# Mutations at the interface of a minibinder and a Vagococcus recombinase

A valine flanked by glutamates on a target helix lies at the heart of this site, within a nonpolar strip that runs into a neighboring loop. The target is a recombinase family protein from Vagococcus, and the binder is a 65-residue minibinder. All structures and binding changes here are computed by a model, and none is measured.

Target sequence: MGKKILGYVQQEANKKEMMGKSDFLFKPTKGLSKIANLQEFAAKSDEFILLTHSLDDLNLQLIQFFPILEALKDRDHVIRFVEQGLAEPLPHEVYFEILVELASSEKRTMQRRYEKSKIQAQAKGKTFGRPVIDERTIKQIQSLYMVERRSIREISQKCEVSVGTVHKYIKEVR

Starting binder: SKKKEKLVKKLEKKLEKEAKKGDPEESVKTAKEIAKEALKNDIEIEVVFKLLKKFYKEVAKKQKQ

This is the structural model for those sequences.
């Protein structure tokens, strides 16, 4: 009547549920990365209905999953999720479209940060290694984070340092 | 912002109009288009979910009739 269901499960805790909801489980190839295995799983979309448990089961950030989402969207296919993490589940196609758009937004944000970092690195290309940051600026970064609860982007702008530099020094006070 | 609030009201009206038709396939297509437009215009994900939950409750009511 319809396509058989091919399940992909990463976490042992979810395996029993996925076995009960799938006709077959995808068998990852040893030696391939998680993303490469997911790409092979996605390639089965013409033959199977693709099912996974959740984004948490895959243990991936959304941006890492975007190539799989984009490949399936271009073929007008989706991956279904047993658990969407919503109080009331959405139709699979709607949930999938939301993930595509969120991943696209995150990709654009990361691309803007990359271009900013590249410009800063080019401006510093004649210096050996990272520029030396004085201790007063470091304390200001940490104070803005810990006391004033400012965002990392706000701190980067106020102290005239990269977001990466802010991340580096707020780790010391976490 | 007032621009985002106007967009949300516009999208809500589109969803209400589609819900009255009661067409399951067109409802999914419309929901996908609305989610895409809202997220591209930086509408918070919480707001998008709220719109879609209201929409699907209305669609479910129409199918029971």
């Amino acid at each position: 009547m319809g396509k058989k269901i091919l399940g992909y499960v990463q976490q042992e805790a979810n395996k029993k549920e996925m076995m009960g909801k799938s006709d077959f489980l995808f068998k990852p190839t040893k030696g391939l990365s998680k993303i490469a295995n997911l790409q092979e799983f996605a390639a089965k979309s013409d033959e199977f209905i693709l099912l996974t448990h959740s984004l948490d089961d895959l243990n991936l950030q959304l941006i890492q999953f975007f190539p799989i989402l984009e490949a399936l969207k271009d073929r007008d296919h989706v991956i279904r999720f047993v658990e969407q993490g919503l109080a009331e589940p959405l139709p699979h196609e709607v949930y999938f479209e939301i993930l595509v758009e969120l991943a696209s937004s995150e990709k654009r944000t990361m691309q803007r940060r990359y271009e900013k970092s590249k410009i800063q690195a080019q401006a510093k290309g004649k210096t050996f290694g990272r520029p030396v940051i004085d201790e007063r600026t470091i304390k200001q970064i940490q104070s803005l984070y810990m006391v004033e609860r400012r965002s990392i982007r706000e701190i980067s702008q106020k102290c005239e340092v990269s977001v990466g530099t802010v991340h580096k020094y707020i780790k010391e006070v976490r | 912002s007032k621009k985002k609030e106007k967009l949300v009201k516009k999208l809500e009206k589109k969803l209400e109009k589609e819900a009255k038709k009661g067409d399951p396939e067109e409802s999914v297509k419309t929901a996908k288009e609305i989610a895409k437009e809202a997220l591209k215009n930086d509408i918070e994900i919480e707001v998008v979910f709220k719109l879609l939950k209201k929409f699907y409750k209305e669609v479910a009511k129409k199918q029971k009739q």

That valine is target Val94. Ile98 and Leu102 extend the strip along the helix, and Leu86, Leu90 and Pro91 continue it in the loop. Target Glu88, Glu93, Glu97 and Glu101 border it. The binder faces this surface with helices 2 and 3. Each variant is made from and compared with the parent, the best design so far.

## V28Y+Y56A

Binder Val28, on helix 2, grazes target Pro91, Glu93 and Val94, while Tyr56, on helix 3, rests against Pro91 and Val94. From what the model says, V28Y+Y56A likely diminishes binding. No reliable pose emerges. Alanine probably leaves a gap that a ring placed on the other helix cannot fill.

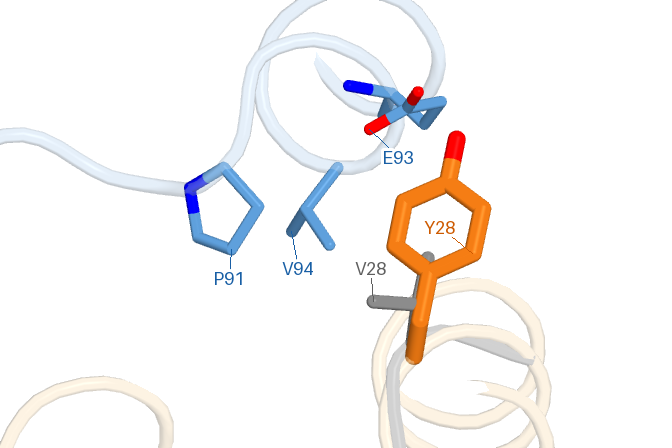
V28Y laid onto the parent's pose near target Pro91, Glu93 and Val94, with the old side chain gray, the new one orange and target residues blue. Dashes in these pictures mark polar contacts in a single prediction; the text goes by what most predictions agree on, which may be fewer bonds.

## K32D+K36E+K57I

Binder Lys32 lies against target Glu93, Val94 and Glu97. Lys36 meets Glu101 and sits near the like-charged target Lys73, and Lys57 brushes Glu88. The predicted effect of K32D+K36E+K57I is unfavorable. The binder cannot be placed with confidence, plausibly because two new carboxylates face an already acidic border.

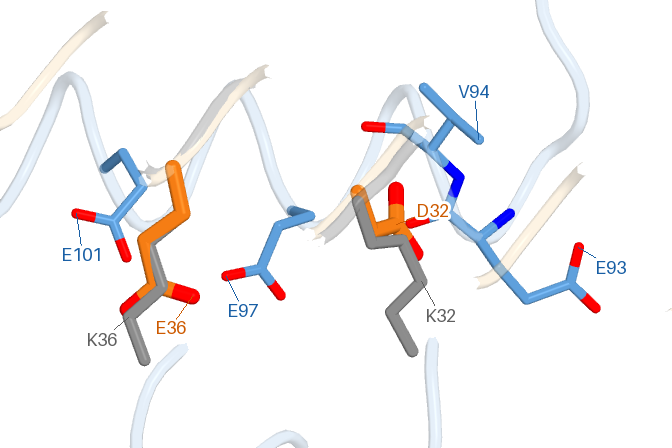
K32D and K36E laid onto the parent's pose near target Glu93, Val94, Glu97 and Glu101.

## K32I+L52N

Binder Lys32 spans target Glu93, Val94 and Glu97, and Leu52, on helix 3, contacts Leu90. The modelled effect of K32I+L52N on binding is a reduction, and the pose is uncertain. Asparagine is a likely liability, since it puts a polar amide against a nonpolar surface.

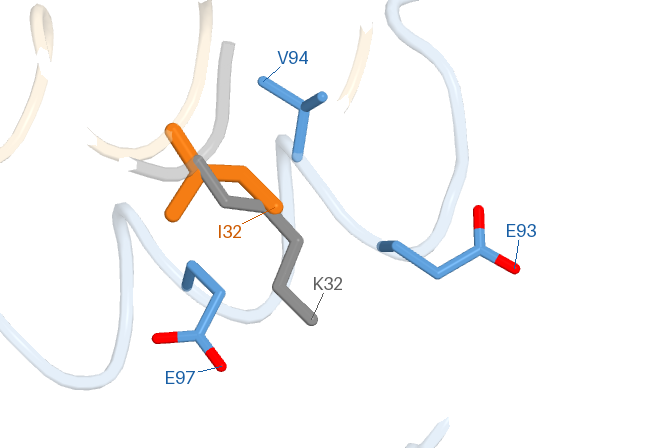
K32I beside target Glu93, Val94 and Glu97.

## A35G+F49M

Binder Ala35, on helix 2, lightly touches target Ile98, while Phe49, on helix 3, covers Leu86, Leu90 and Ile98. The complex bearing A35G+F49M is predicted to be looser than the parent's, with no dependable geometry. Glycine may loosen helix 2, and flexible methionine may fit the leucines poorly.

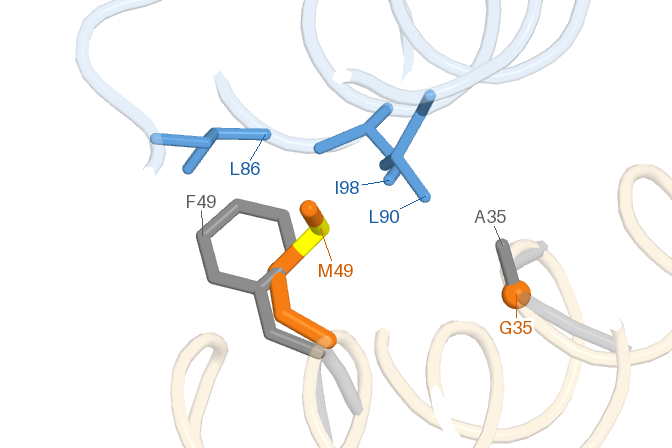
F49M and A35G laid onto the parent's pose near target Leu86, Leu90 and Ile98.

## F49T+L52F

Binder Phe49 and Leu52 both contact target Leu90, and Phe49 also reaches Leu86 and Ile98. F49T+L52F is predicted to reduce affinity, and the model settles on no clear pose. Threonine may be too small and polar for this patch, or a ring at 52 may crowd it.

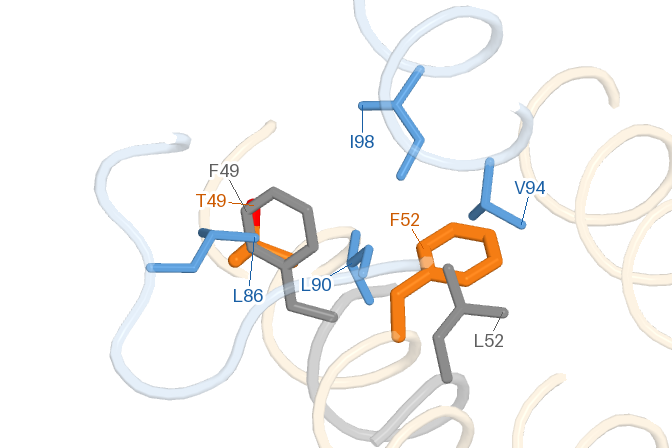
L52F and F49T beside target Leu86, Leu90, Val94 and Ile98.

## Y56W+A60M

Binder Tyr56 sits on target Pro91 and Val94, while Ala60, a turn further along helix 3, makes no lasting contact. According to the model, Y56W+A60M likely weakens binding. The placement is unreliable, perhaps because the added bulk holds this end of the helix away from the target.

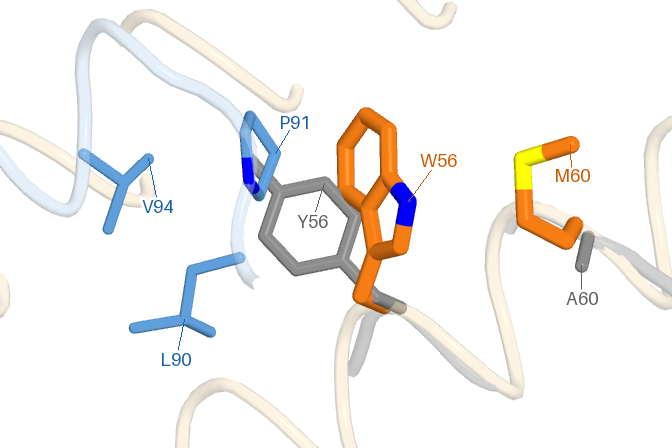
Y56W and A60M beside target Leu90, Pro91 and Val94.

## A31V+F49W

Binder Ala31, on helix 2, meets target Val94, and Phe49 lies over Leu86, Leu90 and Ile98. A31V+F49W is computed to be unfavorable, and no trustworthy pose results. Both mutations enlarge side chains already in contact with the target, so crowding is a reasonable explanation.

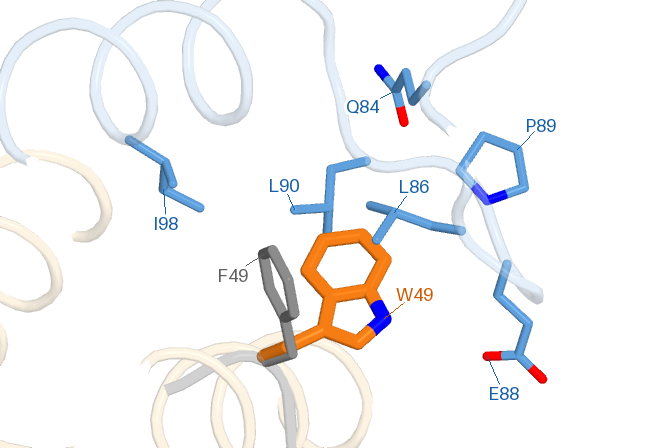
F49W laid onto the parent's pose near target Leu86, Glu88, Leu90 and Ile98.

## K50E+K53G

On binder helix 3, Lys50 has no persistent target contact and Lys53 only skims target Glu88. The predicted effect of K50E+K53G on binding is an improvement. Glu50 stays clear of the target, Gly53 lightly touches Glu88 and Leu90, and binder Lys57 now rests against Glu88. Removing the side chain at 53 may let the helix settle closer to the loop, although the two mutations are not separated. This variant becomes the parent.

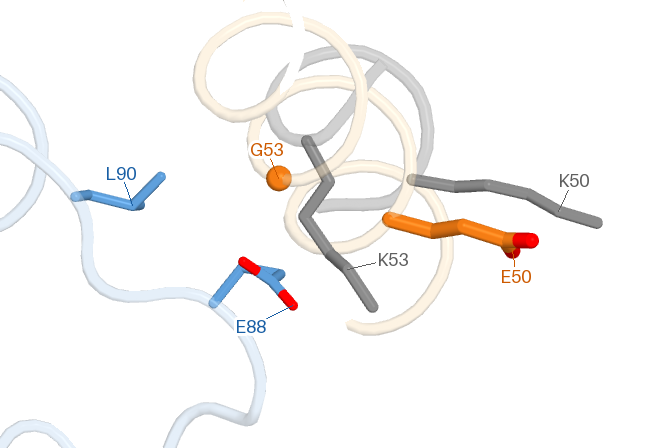
K53G and K50E with target Glu88 and Leu90.

## A31N+K32E+L39M

Along binder helix 2, Ala31 contacts target Val94, Lys32 contacts Val94 and Glu97, and Leu39 covers Ile98, Glu101 and Leu102. The complex bearing A31N+K32E+L39M is predicted to be far looser, and its arrangement is uncertain. An amide against Val94 and an acid beside Glu97 are both plausible causes, and methionine's share is unknown.

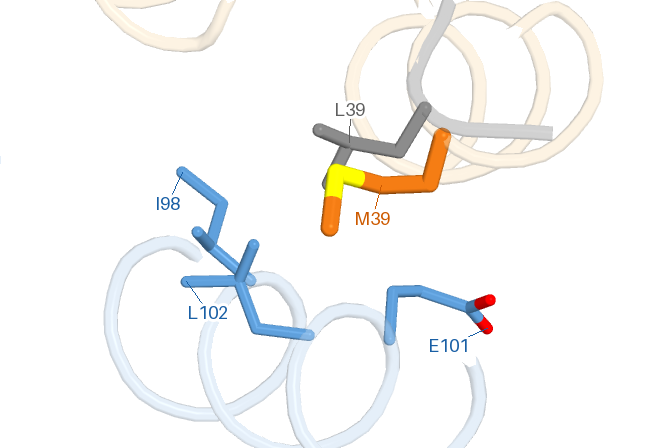
L39M laid onto the parent's pose near target Ile98, Glu101 and Leu102.

## I45V+F49I+Y56F

Along binder helix 3, Ile45 meets target Leu102, Phe49 covers Leu86, Leu90 and Ile98, and Tyr56 lies on Leu90, Pro91 and Val94. I45V+F49I+Y56F is predicted to enhance affinity greatly.

Val45 and Phe56 keep their predecessors' partners, while Ile49 retains only Leu86. Binder Val28 now presses on Pro91, and Ala35 eases away from Ile98. Smaller nonpolar side chains may seat the helix better, and losing the tyrosine hydroxyl may suit the nonpolar patch. The contacts alone do not explain so large a gain, and no single mutation can be credited. All three are carried into the new parent.

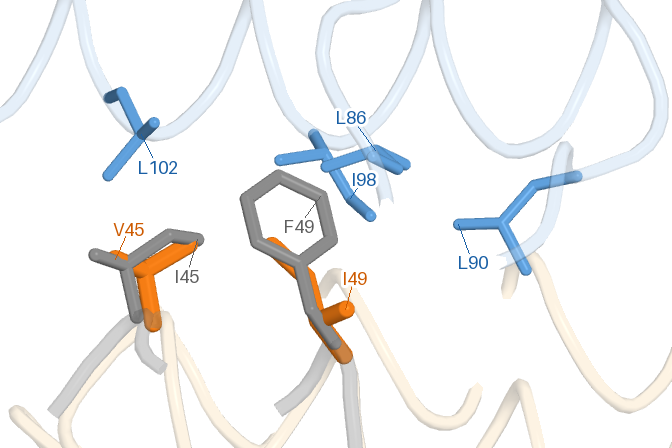
F49I and I45V beside target Leu86, Leu90, Ile98 and Leu102.

## A35G+K36D

Binder Ala35 grazes target Ile98, and Lys36 lies along Glu97 and Glu101. The model suggests that A35G+K36D sharply diminishes binding, and it finds no convincing pose. Aspartate probably repels the two glutamates, and both new residues form helices less readily than those they replace.

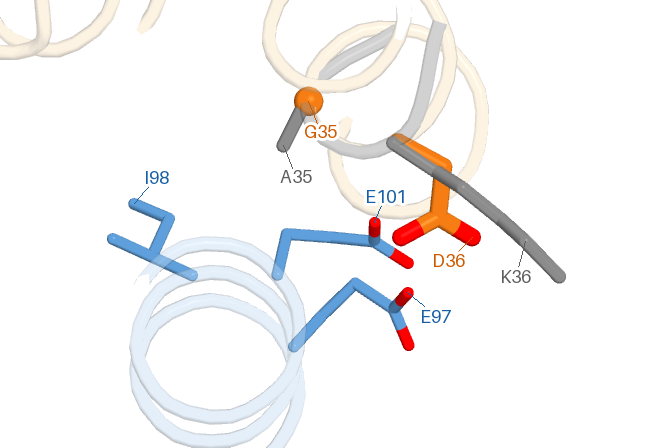
K36D and A35G laid onto the parent's pose near target Glu97, Ile98 and Glu101.

## K40R+L52K+K57M

Binder Lys40, on helix 2, contacts target Glu101. Leu52 skims Leu90, Val94 and Ile98, and Lys57 forms a salt bridge with Glu88. K40R+L52K+K57M is predicted to be strongly unfavorable, with no well-defined complex. Arginine keeps the charge at 40 and methionine cannot form the salt bridge, but the larger cost may be burying a lysine against the nonpolar strip.

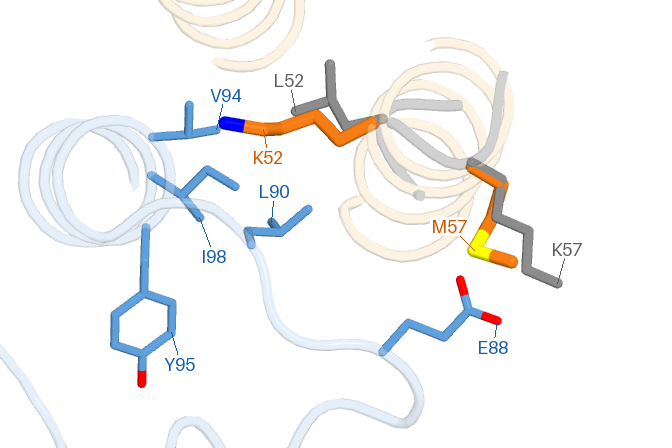
L52K and K57M laid onto the parent's pose near target Glu88, Leu90, Val94 and Ile98.

## A31K+A35V+G53L

Three small binder residues face the target: Ala31 on Val94, Ala35 just reaching Ile98, and Gly53 near Glu88 and Leu90. The computed effect of A31K+A35V+G53L on binding is a large reduction. No reliable pose remains. Each mutation adds volume where the backbones seem to approach closely, which could push the proteins apart.

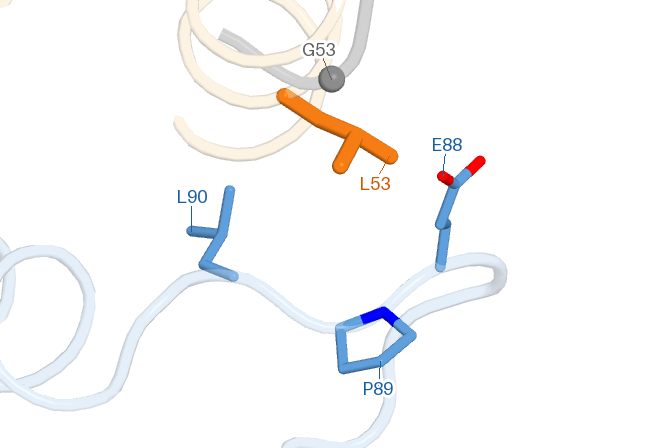
G53L beside target Glu88, Pro89 and Leu90.

## K32I+K57N

Binder Lys32 contacts target Glu93 and Val94, and Lys57 pairs with Glu88. The complex bearing K32I+K57N is predicted to be about as tight as the parent's. Ile32 keeps both partners and adds Glu97, Asn57 hydrogen-bonds to Glu88, and binder Ala35 again rests on Ile98. These contacts may offset the lost charges, so the salt bridge appears replaceable. The parent is retained.

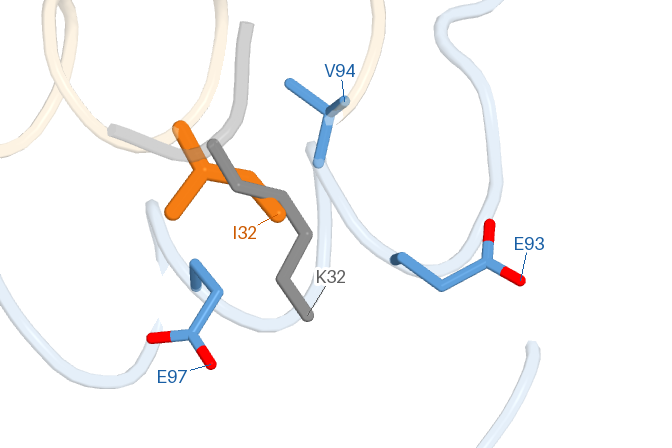
K32I with target Glu93, Val94 and Glu97.

## K32I+E44D

Binder Lys32 rests on target Glu93 and Val94, while Glu44, in a binder loop, has no stable target contact. K32I+E44D is predicted to roughly preserve affinity. Ile32 contacts Val94 and Glu97, and Asp44 stays off the interface. Packing at 32 therefore seems to matter more than positive charge, which points to L52N as the likelier problem in K32I+L52N. The parent is unchanged.

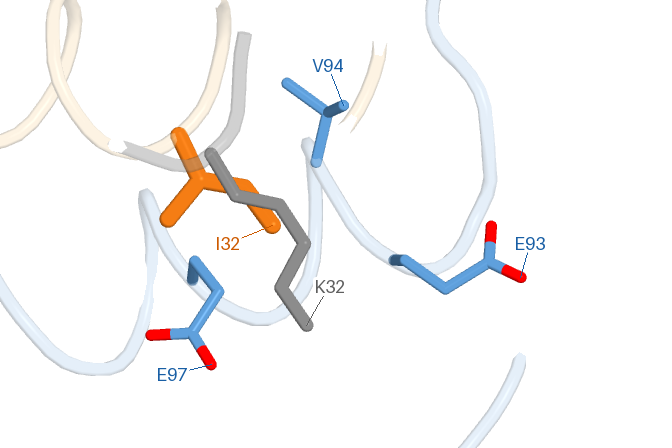
K32I next to target Glu93, Val94 and Glu97.

## A31V+K32R

Binder Ala31 and Lys32 both meet target Val94, and Lys32 also touches Glu93. From what the model says, A31V+K32R likely weakens binding a great deal, and the pose is uncertain. Since arginine keeps the charge, crowding by valine is the simpler explanation. Every replacement of Ala31 is larger and accompanies a predicted loss, though none is tested alone.

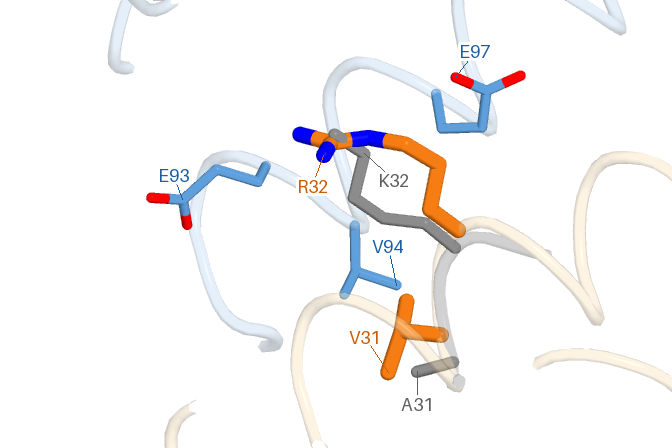
K32R and A31V laid onto the parent's pose near target Glu93, Val94 and Glu97.

## K32A+I49V+G53S

Binder Lys32 contacts target Glu93 and Val94, Ile49 contacts Leu86, and Gly53 skims Glu88 and Leu90. K32A+I49V+G53S is computed to be highly unfavorable, without a dependable pose. Shortening residues 32 and 49 may remove needed packing, while serine may intrude on the target loop.

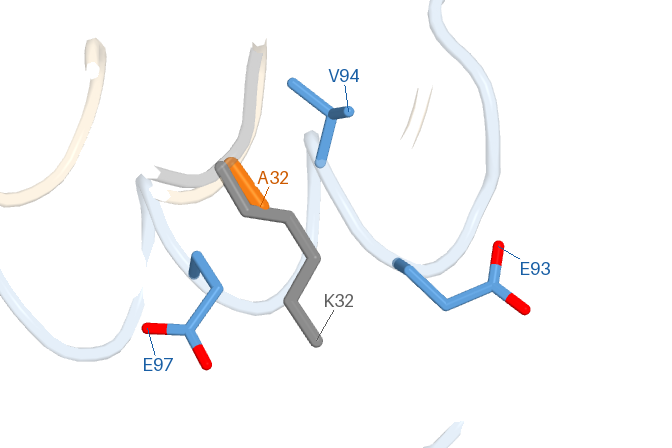
K32A beside target Glu93, Val94 and Glu97.

## The best design and what the target favors

The best design carries I45V+F49I+K50E+K53G+Y56F. Its interface is modelled with confidence, and it is predicted to bind far better than the starting binder.

Final binder: SKKKEKLVKKLEKKLEKEAKKGDPEESVKTAKEIAKEALKNDIEVEVVIELLGKFFKEVAKKQKQ

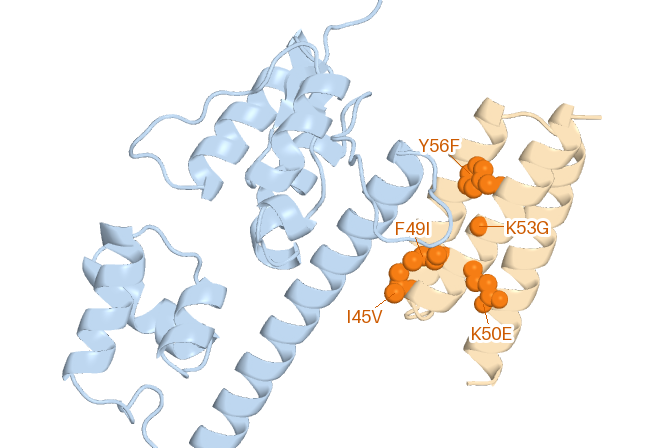
The final complex, with the target pale blue, the binder pale orange and side chains that differ from the start shown as orange spheres.

The predictions favor closely fitted nonpolar side chains along the strip. On binder helix 3, these are Val45 on target Leu102, Ile49 on Leu86, and Phe56 across Leu90, Pro91 and Val94, with leucine kept at 52. On helix 2, Val28 meets Pro91 and Leu39 covers Ile98. Small residues suit the close approaches: alanine at 31 and 35, and glycine at 53.

At the acidic border, the favored design keeps binder Lys36 and Lys40 by target Glu101. Position 32 accepts lysine or isoleucine against Val94, and position 57 appears to accept lysine or asparagine as a partner for Glu88.

The predictions disfavor acids at binder positions 32 and 36, polar residues at 52, extra bulk at 31, tryptophan at 49 or 56, and glycine at 35. Trimming also seems to have limits, since variants with valine or threonine at 49 or alanine at 56 fare worse. Because every variant combines mutations, these single-position preferences remain inferences.